Designing a minibinder against FAD assembly factor SdhE

The surface to be covered on SdhE from Paracoccaceae is mostly helical, with a few loop residues, and mixes hydrophobic side chains with charged and polar ones. The binder has 66 residues.

Target sequence: MDSVFATGVAAAAPEASDRLKRLRLRCWRRGTREMDLILGPYADGPLGELDPDALDEFERLIEAEDQDLYRWVSAQAAPPPDLAPAVLRIRAHLGVG

Starting binder: PSPEEQKKRADMKFLTAVAFKQFAKPGDTFEERLDKIIKQFGDRFPSPEDLAEFREIAKEFIKENQ

Computed backbone of the complex, before any changes:
Amino acid sequence: MDSVFATGVAAAAPEASDRLKRLRLRCWRRGTREMDLILGPYADGPLGELDPDALDEFERLIEAEDQDLYRWVSAQAAPPPDLAPAVLRIRAHLGVG
Amino acid sequence: PSPEEQKKRADMKFLTAVAFKQFAKPGDTFEERLDKIIKQFGDRFPSPEDLAEFREIAKEFIKENQ
Repeated sequence: MDSVFATGVAAAAPEASDRLKRLRLRCWRRGTREMDLILGPYADGPLGELDPDALDEFERLIEAEDQDLYRWVSAQAAPPPDLAPAVLRIRAHLGVG
Repeated sequence: PSPEEQKKRADMKFLTAVAFKQFAKPGDTFEERLDKIIKQFGDRFPSPEDLAEFREIAKEFIKENQ
């Protein structure tokens, strides 16, 4: 059970860093111009400063389709209520209101 | 303007504002900022006409910030 000593301790610290690294990669590899421009810089800056609940919200947000995410962030459609705080944070970082 | 054209304009204005907010640096001229953005994202524009439209919108945006 001695994997607990190696895995539990090491996994806790690297896992938190790994989650953030994976989320940043997901933001930069979405494959559309709009999403790379919107999510990439956000992932490189504010994302690392989010508390765990806000990070969970962001992770759920980026599971959405690119066209929906774009419509929400550009204010062309209202986001689902449980994702609205994450959208507002991105909009605030972008300086678009 | 048609709803489709209006959306394209709104999208271009939004993306221009985002690009300049994210890549603008103090001391850069308009052309330097624009070149950086185009170098980063230029191959993702669907056509030369879309790129030309982006340039015009970016010029308009920067006049308000100079």

All structures and changes in binding described here are computed, and none is measured. Each candidate is compared with the working design, the best so far. Mutations are always in the binder, which begins with no reliable placement on the target.

What is F14→S, in the binder's first helix, likely to do to binding, given that F14 has no established contacts? Likely diminish it. The placement stays uncertain, so contacts offer no explanation, though serine does give up a large hydrophobic surface.

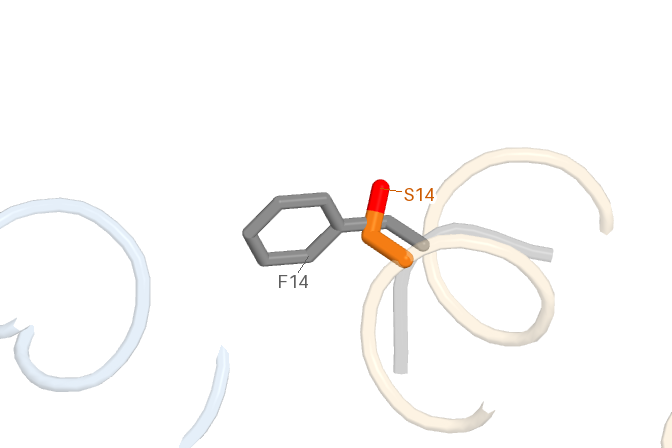
F14→S with the old binder overlaid on the new pose, old side chain gray and new orange; target residues, blue in these close-ups, are too distant to appear. Dashes in these pictures mark polar contacts in a single prediction; a bond that most other predictions lack is treated as absent in the text.

Gain, loss or no change from K21→R, at another first-helix position with no known partner? Little predicted change. One long, positive side chain replaces another, and the binder remains unsettled.

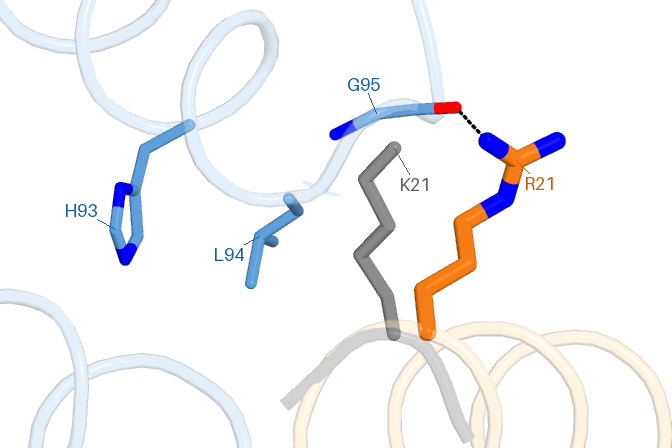
K21→R beside target H93, L94 and G95.

Could R44→S, in the second helix, where R44 has no dependable contacts, weaken the interaction? Unlikely; it should stay similar. Removing the arginine still leaves the binder without a clear position.

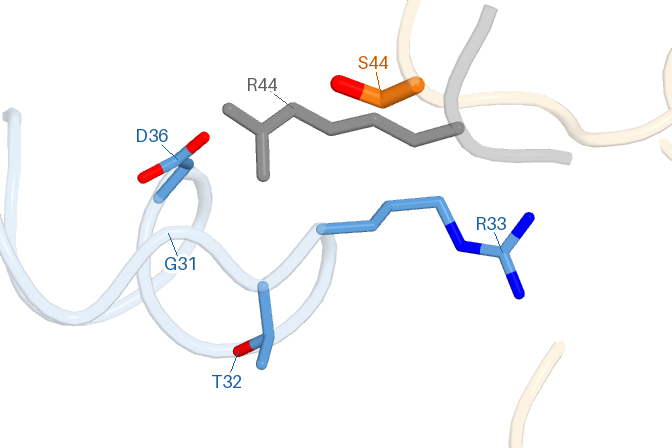
R44→S beside target G31, T32, R33 and D36.

Does R44→N, replacing the same unplaced arginine, count as gain, loss or neutral? A large predicted gain. The binder now has a defined position, with N44 hydrogen bonding to target R33 and E34. Since serine did not help, the benefit probably comes from asparagine's amide, which reaches farther and can both donate and accept hydrogen bonds. This becomes the working design.

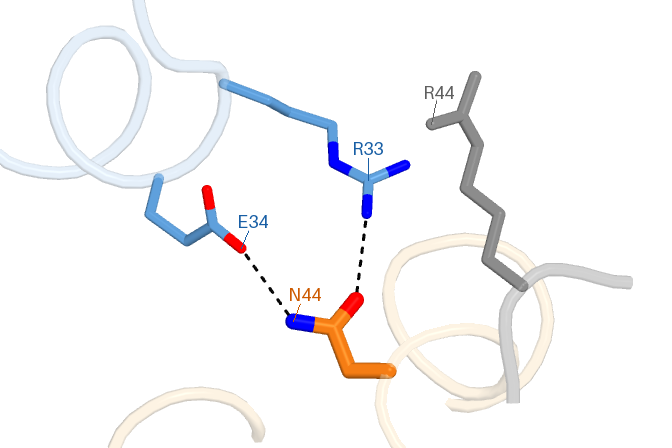
R44→N beside target R33 and E34, with the old binder overlaid on the new pose.

How does A17→Y affect recognition, when A17 in the first helix only grazes target L94 and V96? Predicted recognition suffers greatly. The binder loses its defined position, perhaps because the ring has no room there. Alanine stays.

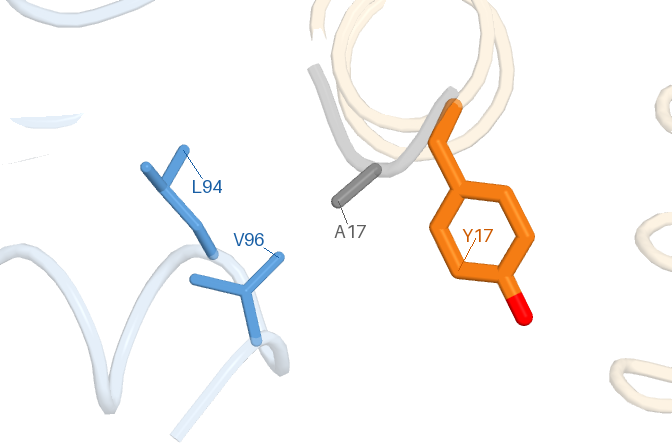
A17→Y beside target L94 and V96.

What is F14→L likely to do, now that F14 rests against target I38, Y70, V73, S74 and L94? Likely enhance binding. L14 keeps only Y70, V73 and S74, and binder F41 loses touch with target R33. Fewer contacts do not explain a gain, but leucine may fit more easily while retaining the hydrophobic character that serine lacked. L14 is carried forward.

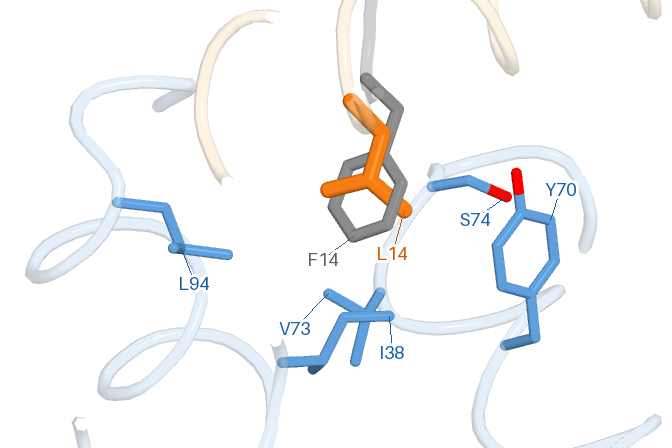
F14→L among target I38, Y70, V73, S74 and L94.

Gain, loss or no change from L14→M + F23→H, where L14 meets target Y70, V73 and S74, and F23, also in the first helix, meets target L37? A large predicted loss. The binder can no longer be placed reliably. Methionine's flexibility or histidine's polarity could spoil the hydrophobic fit, but their effects cannot be separated.

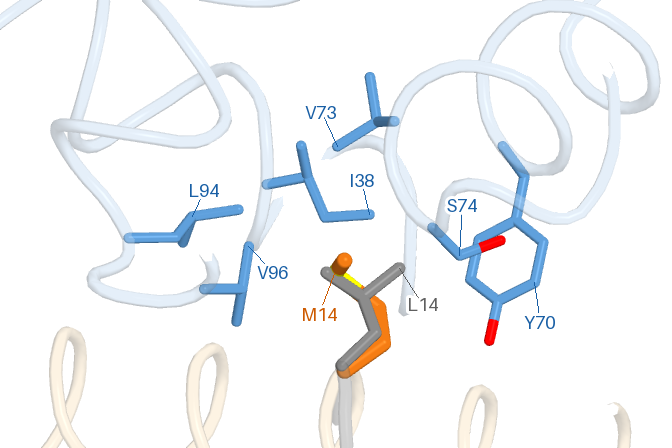
The L14→M part of the pair, among target I38, Y70, V73, S74, L94 and V96.

Could F41→Y weaken the interaction, with this second-helix ring lying against target E34 and L37? Yes, it likely weakens it severely. The binder shifts, and Y41 only brushes L37. Binder L14, L15 and F23 lose their respective contacts with target V73, E34 and L37. The added hydroxyl seems hard to accommodate without moving the whole binder.

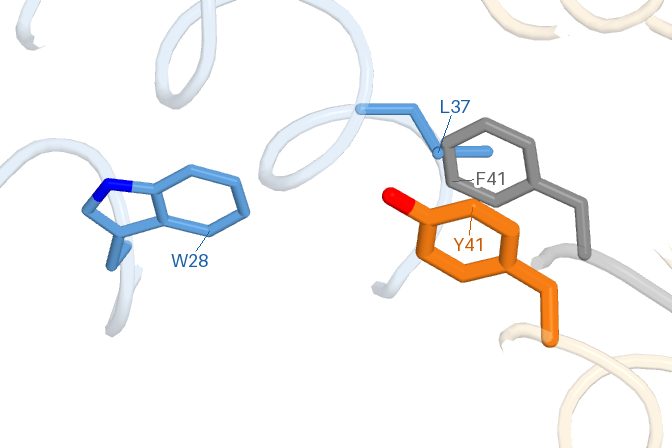
F41→Y near target W28 and L37, with the old binder overlaid on the new pose.

Is R9→L + Q22→N a gain, a loss or neutral, when these first-helix residues differ so much, R9 having no lasting target contact and Q22 touching target L37 and P41? A predicted gain. L9 also lacks a steady partner, while N22 keeps P41 and hydrogen bonds to the backbone of L37. The shorter amide may be better positioned for that bond, although neither mutation is tested alone. Both enter the working design.

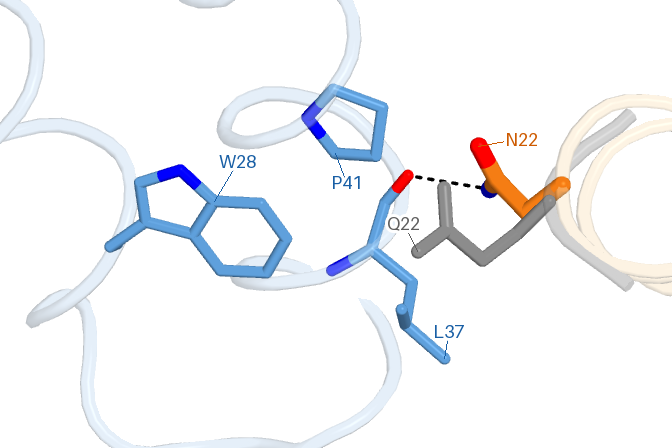
The Q22→N part of the pair, near target W28, L37 and P41.

How well is the target recognised after A17→L, with A17 now resting on target L94? Far less well, by prediction. L17 touches both L94 and V96, and binder L15, V18 and N22 pick up target Y70, I38 and L37, respectively. However, binder V18 loses target L94, K21 its packing against H93, and N22 its contact with P41. The larger side chain probably pushes the helix out of its preferred seat.

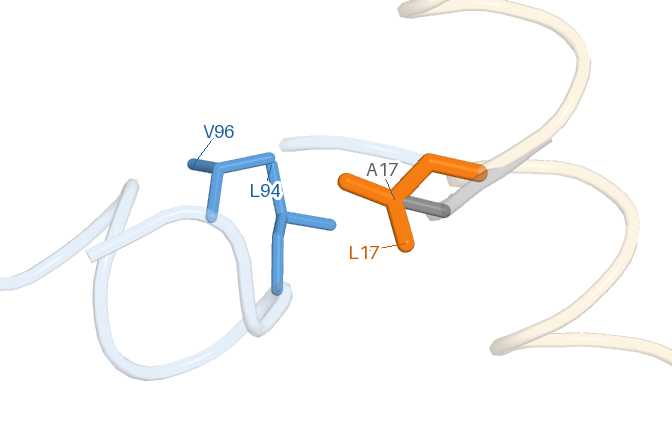
A17→L beside target L94 and V96.

What is D11→L + A17→R likely to do, given that first-helix D11 touches target Y70 and hydrogen bonds to it and to target Q76, while A17 touches target L94? Likely diminish binding sharply. L11 still touches Y70 but makes neither bond. R17 reaches target G95 and V96, bonding to the G95 backbone, while binder A10 loses target Q76 and L14 loses Y70. Lost bonds and added bulk could both contribute.

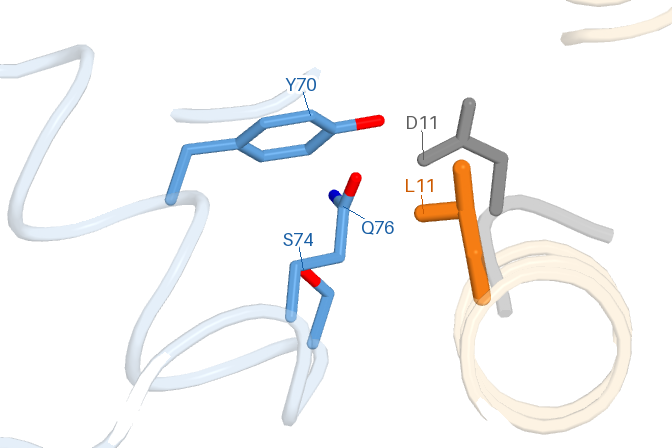
The D11→L part of the pair, near target Y70, S74 and Q76.

Gain, loss or no change from V18→I, where first-helix V18 sits against target L37 and L94? A predicted loss. I18 keeps both partners and adds target I38, so no missing contact accounts for it. The extra carbon may crowd a space that valine already fills.

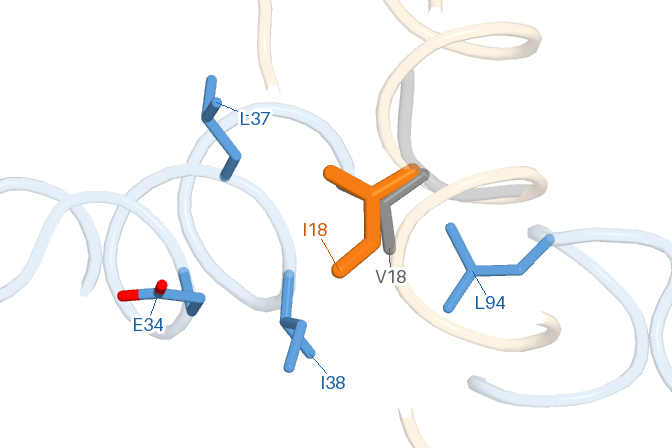
V18→I among target E34, L37, I38 and L94.

Could D11→Y + N22→G weaken the interaction, with D11 bonded to target Y70 and Q76, and N22 bonded to the target L37 backbone and touching P41? Yes, it likely weakens it greatly. No dependable placement remains. Both hydrogen-bonding side chains are replaced, and glycine may loosen the helix, but neither mutation can be singled out.

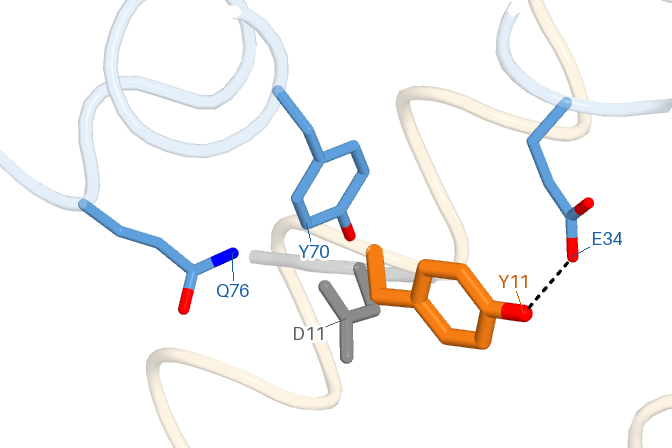
The D11→Y part of the pair, near target E34, Y70 and Q76.

Would you label A10→L, at a first-helix position touching target Q76, as gain, loss or neutral? Neutral, as modelled. L10 touches the same residue, suggesting that the extra bulk has room but finds nothing useful. The working design keeps alanine.

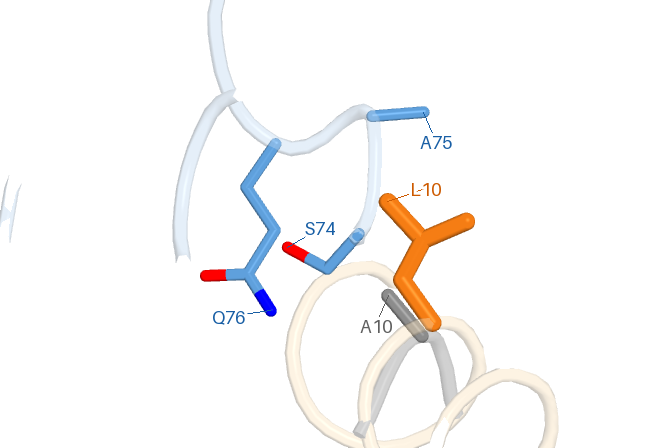
A10→L beside target S74, A75 and Q76.

What happens to recognition with L15→E + K21→E, when first-helix L15 lies against target E34, and K21 touches target H93 and L94 and bonds to the H93 backbone? It is predicted to suffer badly. The binder's position becomes uncertain. E15 could repel E34, and E21 cannot donate lysine's hydrogen bond; either or both may be responsible.

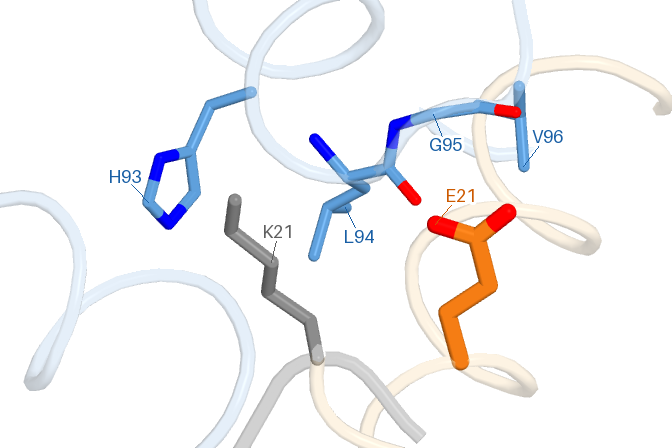
The K21→E part of the pair, near target H93, L94, G95 and V96, with the candidate overlaid on the earlier pose.

What is L15→V + A17→Q likely to do, with L15 against target E34 and A17 against target L94? Likely diminish binding a great deal. The binder has no settled position. Valine is shorter and less suited to a helix, and glutamine again enlarges position 17, but the blame cannot be divided.

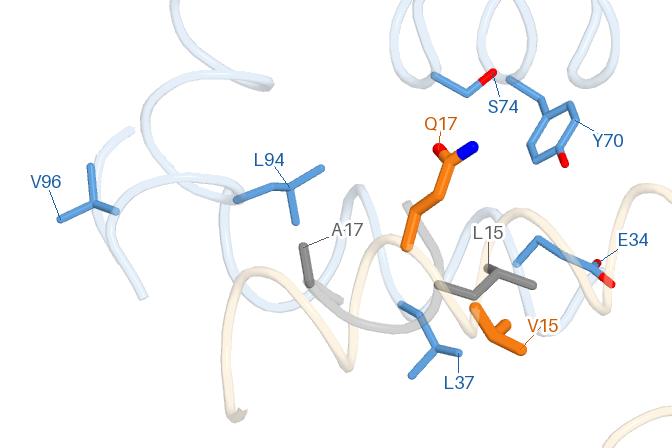
L15→V + A17→Q among target E34, L37, Y70, S74, L94 and V96.

Gain, loss or no change from A10→P, replacing the alanine that touches target Q76? A large predicted loss. The binder again lacks a reliable placement. Since leucine is tolerated, the likely trouble is proline's backbone, which cannot donate a helical hydrogen bond and may distort the helix next to binder D11.

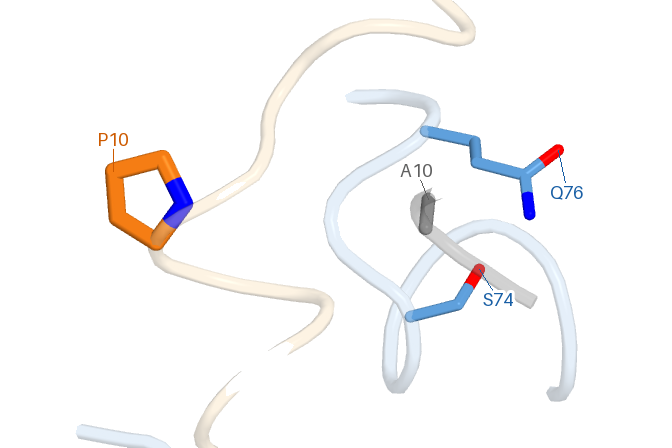
A10→P near target S74 and Q76, with the candidate overlaid on the earlier pose.

The best design carries R9→L + F14→L + Q22→N + R44→N. It is predicted to bind far better than the start, with a confidently modelled interface.

Final binder: PSPEEQKKLADMKLLTAVAFKNFAKPGDTFEERLDKIIKQFGDNFPSPEDLAEFREIAKEFIKENQ

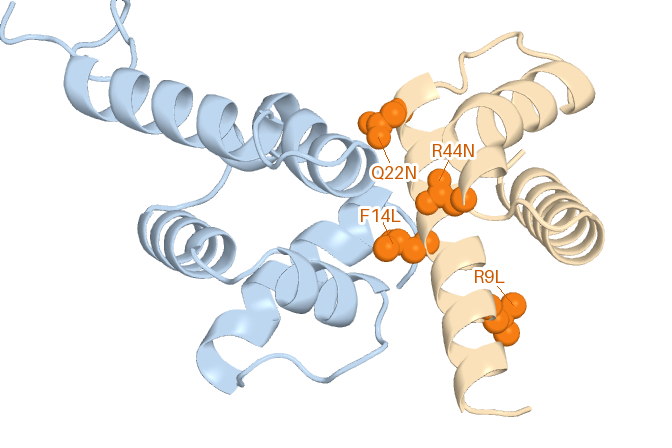
The final complex, target pale blue and binder pale orange, with side chains that differ from the start as orange spheres.

For this target, the predictions favor a first helix with closely fitting hydrophobic side chains: leucine at 14 against target Y70, V73 and S74, alanine at 17 against L94, and valine at 18 against L37 and L94. In the second helix they favor asparagine at 44, bonded to target E34, and phenylalanine at 41, against target R33 and E34.

Around these, binder D11 bonds to target Y70 and Q76, K21 and N22 bond to the backbone of target H93 and L37, and L15 and F23 cover target E34 and L37. These look worth keeping, though their support comes from contacts and paired mutations. Position 10 accepts alanine or leucine.

The predictions argue against enlarging binder positions 17 or 18, and against serine at 14, tyrosine at 41 and proline at 10. On this surface they favor a good fit and well-placed hydrogen bonds over simply touching more residues.